Redesigning a minibinder for a CoA-binding domain-containing protein

The target is a CoA-binding domain-containing protein from Alphaproteobacteria.

Target sequence: MKHSLESLLRPQSVAVIGASDNPARIGGRPIYSMLKDNFQGKLFPVNPNRDIVQGLQAYPNISSVPVPVDSAVISVPENVALQVIKECAESGVKSAVVFTSGFAETGTAGLDAQQQIAKIASDSGMRILGPNCLGVFNLSAGWFGTFANTLAIRKFRMVP

Starting minibinder: DDVEEAIIILNSGKKVIIFQFLIDKETGKLRLPGIEISRSADLAKASDEDIRRREPYPGLTEEQVERVMNSYSPSSSIRLYR

Here is the predicted structure of the unmutated complex.
Amino acid sequence: MKHSLESLLRPQSVAVIGASDNPARIGGRPIYSMLKDNFQGKLFPVNPNRDIVQGLQAYPNISSVPVPVDSAVISVPENVALQVIKECAESGVKSAVVFTSGFAETGTAGLDAQQQIAKIASDSGMRILGPNCLGVFNLSAGWFGTFANTLAIRKFRMVP
Amino acid sequence: DDVEEAIIILNSGKKVIIFQFLIDKETGKLRLPGIEISRSADLAKASDEDIRRREPYPGLTEEQVERVMNSYSPSSSIRLYR
């Protein structure tokens, strides 16, 4: 069993960093979807300005989450994304799904930041998907590390 | 068959690239990624022609999966890092 991909494809503990009360926002949609579909693991919103997000206790940073985190969904702005990724790695997060854009696709400065992401992954062993991805989901587990609309996601269901 | 299905969705500019993983529930072993390339970035409006399913590959290693995924991000920043 390859443990690093398991934490990305079927995590049992998930932090959503940049969590929002608003399901229309990229930091809100993953939480909304996982609550709606009864995600089978533990879900931890992370937002430095909120005590509660969508009815769940929120935490100010990844290090304050009281359990080991299998996957962190990162929906913070580009100017803080790299520091958040570093903090996840330092906290022992096993995988990260980075929605944030503004890296290599924006030229030389973005490429430098993306190279730093690669180094963080290499140095820590944390698996990092992204940046600038739509994410990952596993319908059987109710895992929605994605901000894609639930109806659109169900078009990809592989039921005969 | 006792499999789970996990799906990774990559945004590569004007295209959406989809990786479907089948995971053996008993062993946790990956059986494949299937690869579909959508011509629409708006998944809610994607037609059946925009969404295609490829035949599964037999049990790939994590390194093989990673190479396949990264081959579909040529000029994009989108990666699966290790």

All structures and outcomes here are computed rather than measured, so every verdict on binding is a prediction from a modelled interface.

Problem: The binder's V16, in its second strand, rests against target L134. What does mutating V to I at position 16 do?

Solution: The score is essentially unchanged, and the starting design remains the running best. Isoleucine meets the same leucine, so its extra carbon appears to add little.

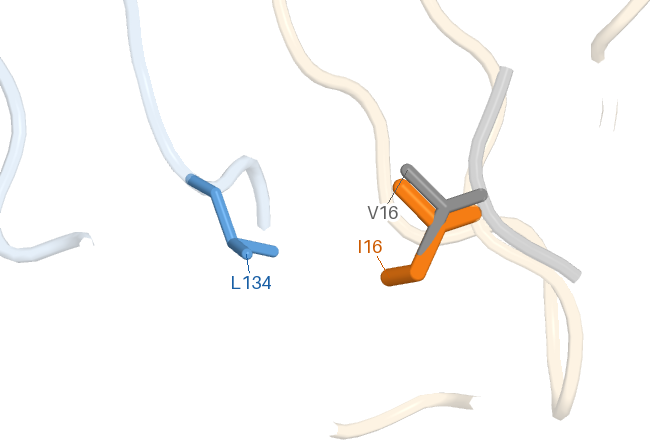
V to I at position 16 beside target L134, with the old side chain gray, the new one orange and target residues blue. Here and below, any dashes link polar atoms that lie close in one sampled model; some don't hold up in repeat predictions, and the text doesn't count them.

Problem: In the binder's first strand, E4 forms a salt bridge with target R10, hydrogen-bonds to N138 and touches S140. How does E to H at position 4 fare?

Solution: It is predicted to weaken binding and is dropped. The variant cannot be placed reliably on the target, so its contacts are unknown. Histidine lacks a negative charge to pair with the arginine, which may be the cause.

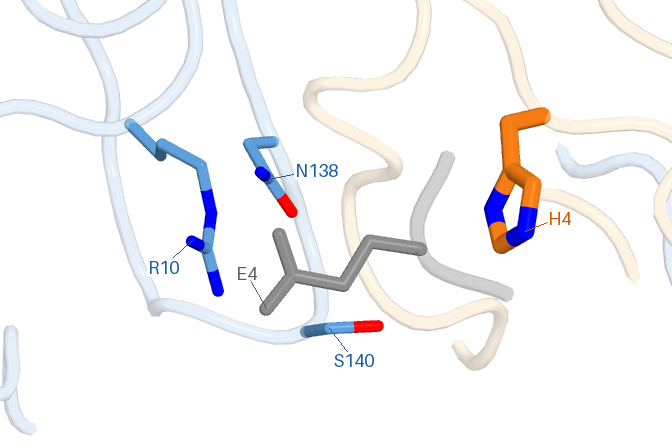
E to H at position 4, laid onto the earlier pose, with target R10, N138 and S140.

Problem: L30, in the binder's third strand, lies against target L5 and L9. What follows from L to I at position 30?

Solution: This design is superior by the score and becomes the running best. Isoleucine touches the same leucines, while contacts shift elsewhere: binder S76, for example, gains a backbone hydrogen bond to target Q114. The different branching may seat the binder better, though the local contacts show no clear cause.

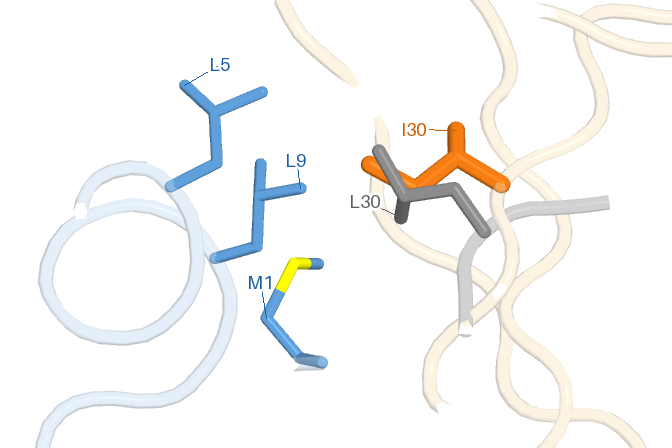
L to I at position 30, with target M1, L5 and L9.

Problem: This step combines I to A at position 7 with I to S at position 78. The binder's I7 packs against target F137 and pairs with its backbone, while I78, in a loop, touches target G130. What is the effect?

Solution: The pair is predicted to strengthen binding, and both mutations enter the running best. Alanine keeps both interactions with F137, and serine hydrogen-bonds to the backbone of target P131 and N132. A small hydroxyl plausibly suits this loop's backbone, but neither mutation can be credited alone.

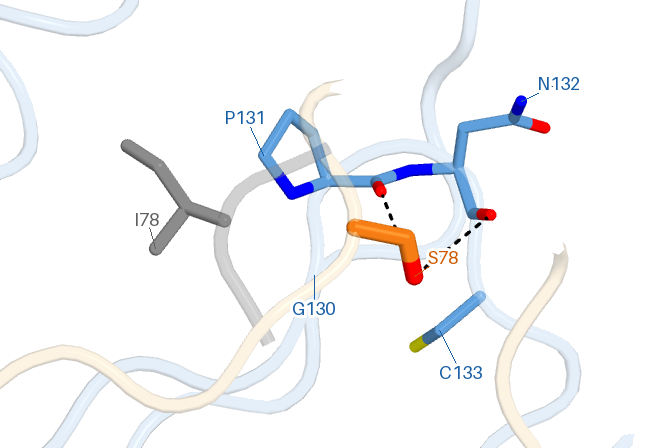
I to S at position 78, with the old binder laid onto the new pose beside target G130, P131, N132 and C133.

Problem: N11, in the binder's first strand, hydrogen-bonds to target N132, including its backbone. How does N to H at position 11 compare?

Solution: The score is about level, so asparagine stays. Histidine packs against target N132 and L134, perhaps making up for the hydrogen bonds it gives up.

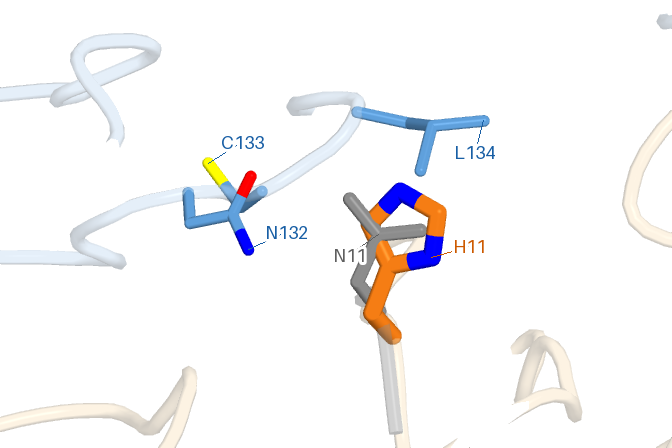
N to H at position 11, with target N132, C133 and L134.

Problem: The binder's E4 engages target R10, N138 and S140, while I35, in its fourth strand, has no lasting target contact. What comes of E to D at position 4 together with I to L at position 35?

Solution: The variant is inferior by the score and is set aside. Aspartate keeps the salt bridge and the hydrogen bond to N138, and leucine makes no lasting contact, but binder N11 loses a hydrogen bond to target N132. The shorter acid may tug the strand, or the leucine may alter the fold; this step cannot separate them.

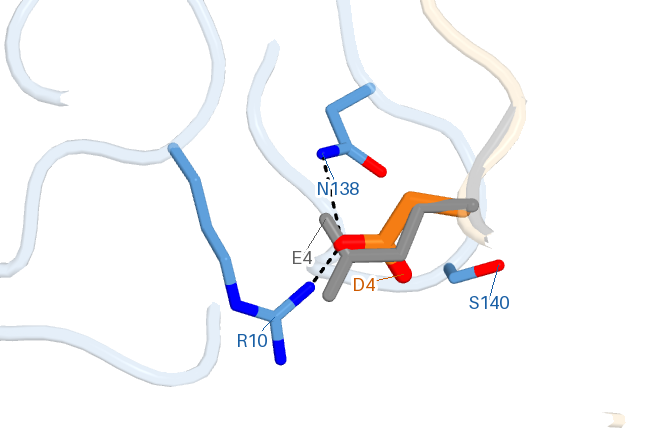
E to D at position 4, with target R10, N138 and S140.

Problem: In the binder's loops, the backbone of A46 hydrogen-bonds to target K155, and S78 bonds to the backbone of target P131 and N132. What happens with A to L at position 46 and S to F at position 78?

Solution: Together they are predicted to weaken binding, and neither is kept. Leucine only grazes K155, and phenylalanine lies against target G130 without serine's hydrogen bonds. Binder N11 also loses its bonds to N132. Replacing polar contacts with bulk probably hurts, though either site could be responsible.

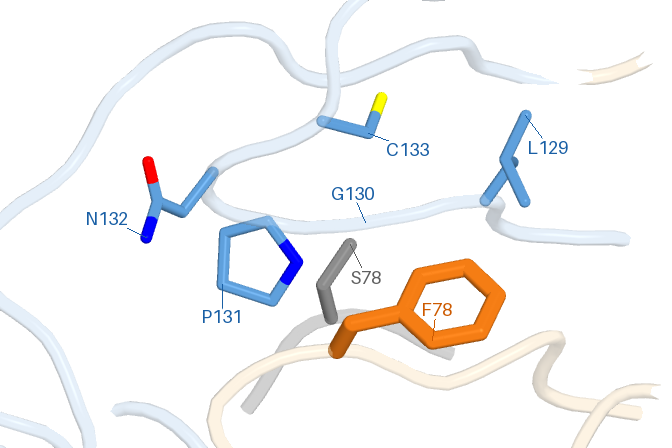
S to F at position 78, with target L129, G130, P131, N132 and C133.

Problem: I8, in the binder's first strand, packs against target L9, L129 and V136. How does Y in its place, I to Y at position 8, perform?

Solution: It is far inferior by the score, so isoleucine stays. Tyrosine reaches the same residues, but neighbouring binder L10 loses contact with L129. A large ring with a polar tip probably fits poorly in this aliphatic patch.

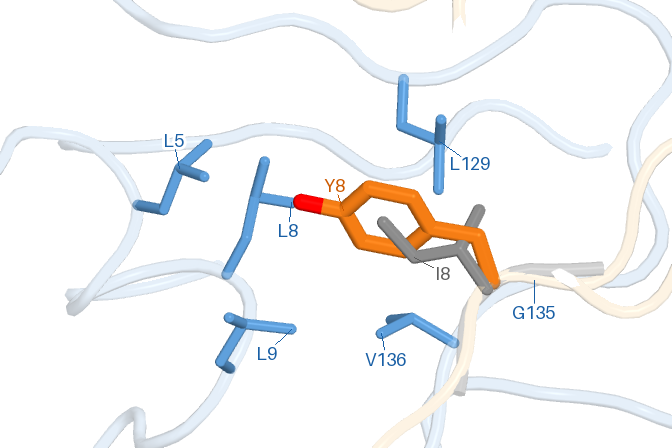
I to Y at position 8, with target L5, L8, L9, L129, G135 and V136.

Problem: Further along that strand, the binder's L10 touches target L129. What does L to M at position 10 bring?

Solution: Predicted binding hardly moves, and the running best stands. Methionine also meets L129, suggesting that either hydrophobic side chain can serve.

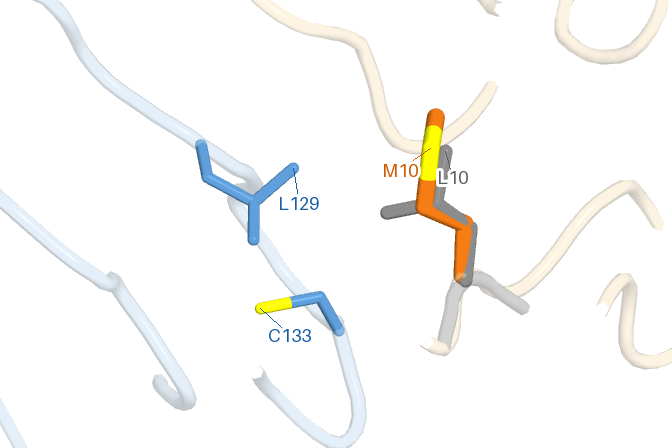
L to M at position 10, with target L129 and C133.

Problem: D50, in the binder's fifth strand, makes no sustained contact with the target. What is the result of D to L at position 50?

Solution: The mutation is predicted to strengthen binding greatly and joins the running best. Leucine makes no sustained contact either, so direct contacts do not explain the gain. Elsewhere, binder Q20 now packs against target F156, R52 reaches target V159, and E62 gains a salt bridge to target R127, while other contacts with F156 disappear. Leucine favors strands more than aspartate does and may act through the binder's own structure.

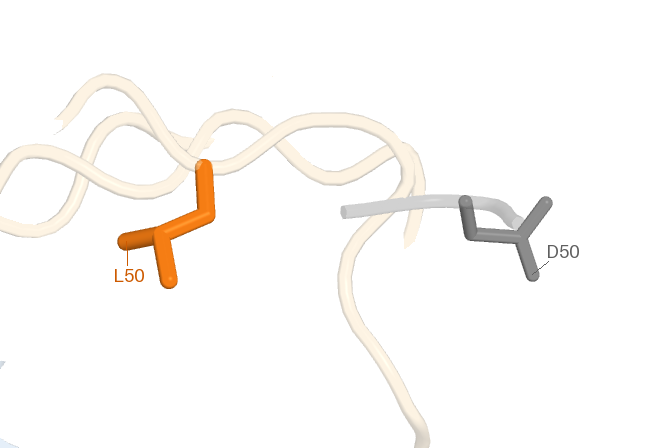
D to L at position 50, with the old binder laid onto the new pose and no target residue near enough to draw.

Problem: The binder's loop residue S47 just brushes target R157. How does S to A at position 47 turn out?

Solution: Predicted binding weakens sharply, and serine is retained. Alanine packs against target K155 and F156, but binder R52 leaves target V159 and I30 leaves target L9. The hydroxyl may help shape the binder's loop, since its slight target contact hardly accounts for such a loss.

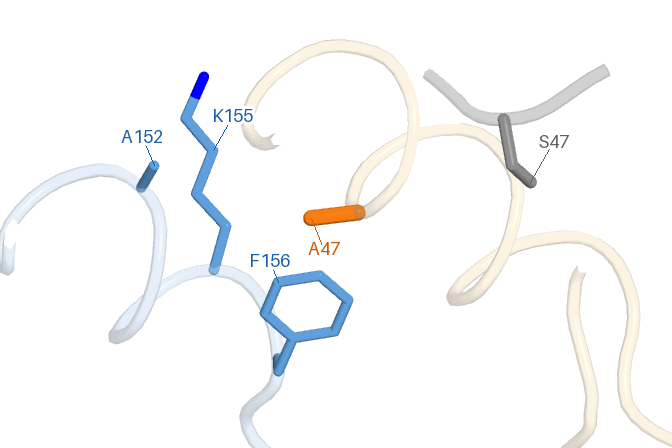
S to A at position 47, with the old binder laid onto the new pose beside target A152, K155 and F156.

Problem: The backbone of the binder's E5, in the first strand, hydrogen-bonds to target L139 and S140, and the residue packs against F156. Loop residue A44 skims target A152 and R154. What do E to I at position 5 and A to S at position 44 do together?

Solution: The score is much the same, and neither is adopted. Isoleucine keeps the backbone bonds and packs against L139 instead, while serine touches A152. Position 5 may work mainly through its backbone, although the mutations could offset each other.

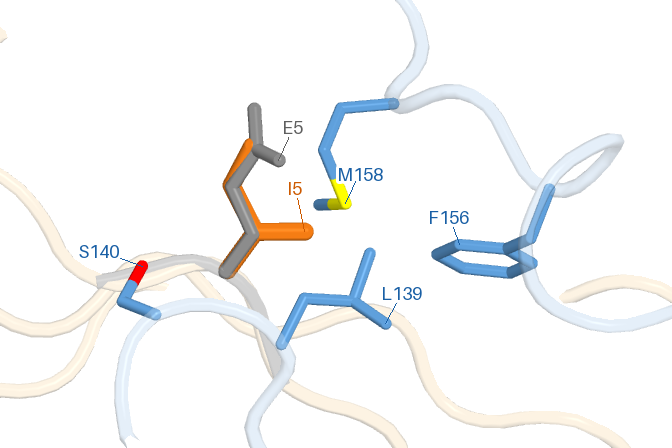
E to I at position 5, with target L139, S140, F156 and M158.

Problem: Binder E5 again contacts target L139, S140 and F156. In the binder's helix, E62 packs against target S4 and L5, hydrogen-bonds to S4 and the L5 backbone, and forms a salt bridge with R127. What follows from E to D at position 5 with E to Q at position 62?

Solution: This pair is far inferior by the score and is discarded. Aspartate keeps the backbone bonds and trades the F156 contact for a salt bridge to target R157. Glutamine retains only the packing against L5. Losing the polar contacts at position 62 is a likely cause, but this step does not isolate it.

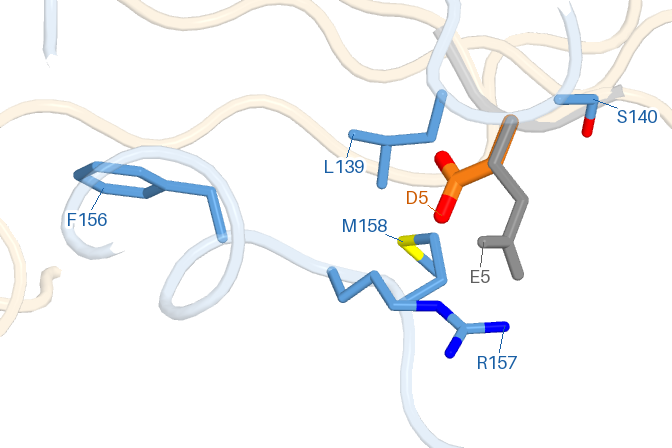
E to D at position 5, with target L139, S140, F156, R157 and M158.

Problem: A6, in the binder's first strand, touches target N138. How does A to L at position 6 fare?

Solution: The score shows no real difference, so alanine remains. Leucine additionally reaches target L9, but binder F21 loses its contact there, so the packing may simply change hands.

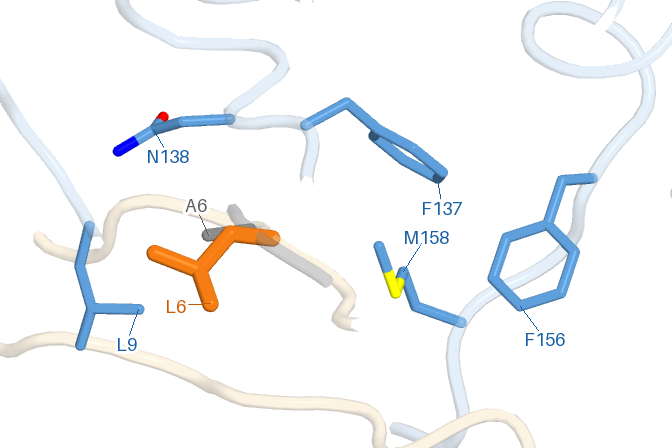
A to L at position 6, with target L9, F137, N138, F156 and M158.

Problem: The binder's I8 sits against target L9, L129 and V136. What does I to H at position 8 do?

Solution: It is predicted to weaken binding severely and is not kept. No dependable bound arrangement emerges. As with tyrosine, a ring carrying polar atoms seems ill suited to this hydrophobic patch.

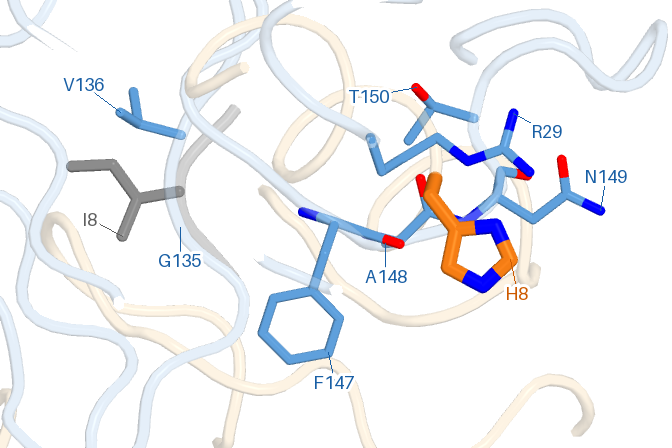
I to H at position 8, laid onto the earlier pose, with target residues including G135, V136 and F147.

Problem: The binder's E62 hydrogen-bonds to target S4 and the L5 backbone and pairs with R127. What happens with E to V at position 62 alone?

Solution: The variant is far inferior by the score, and glutamate stays. Valine, like glutamine, keeps only the packing against L5. This suggests that the carboxylate matters, offering both charge for the arginine and acceptors for hydrogen bonds.

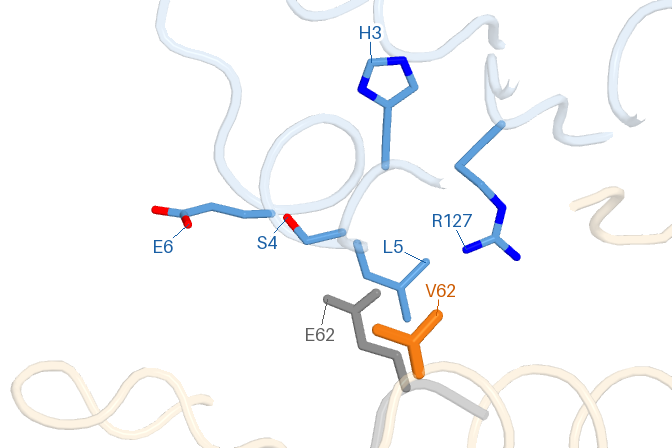
E to V at position 62, with target H3, S4, L5, E6 and R127.

The overall best carries I to A at position 7, L to I at position 30, D to L at position 50 and I to S at position 78. It is far superior to the start by the score, and its interface is predicted with confidence.

Final minibinder: DDVEEAAIILNSGKKVIIFQFLIDKETGKIRLPGIEISRSADLAKASDELIRRREPYPGLTEEQVERVMNSYSPSSSSRLYR

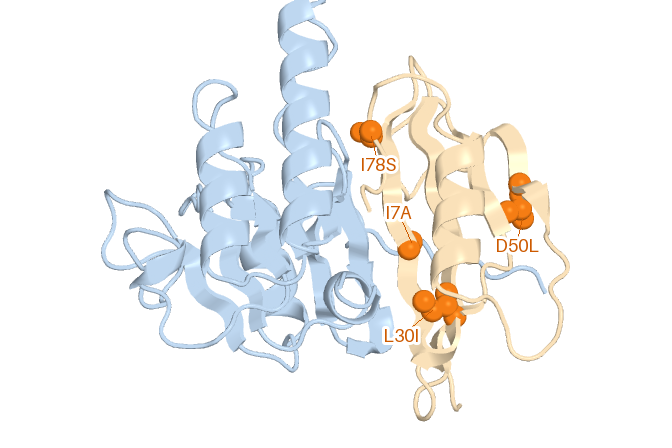
The final complex, with the target pale blue, the binder pale orange and the changed side chains as orange spheres.

The predictions favor a binder whose first strand pairs with the target's backbone at L134, G135, F137 and L139. That strand should offer an aliphatic side chain at position 8, here isoleucine, to target L9, L129 and V136, with leucine or methionine at position 10. Isoleucine at binder position 30 adds packing against target L9. The binder's tail holds another patch, where R79 and Y81 pair with the backbone of target G130 and I128, though neither was varied.

Around this core, the predictions favor glutamate at binder position 4 for target R10 and at position 62 for target S4, L5 and R127. Serine at position 78 appears to suit the target's P131 to C133 loop, although it was only changed alongside other mutations. Leucine at position 50 and serine at position 47 are favored despite little direct contact, while the substitutions tried at positions 6, 10, 11 and 16 make little difference. The changes to avoid are polar rings at position 8, loss of the acid at position 4 or 62, alanine at position 47 and, less certainly, bulky residues at positions 46 and 78.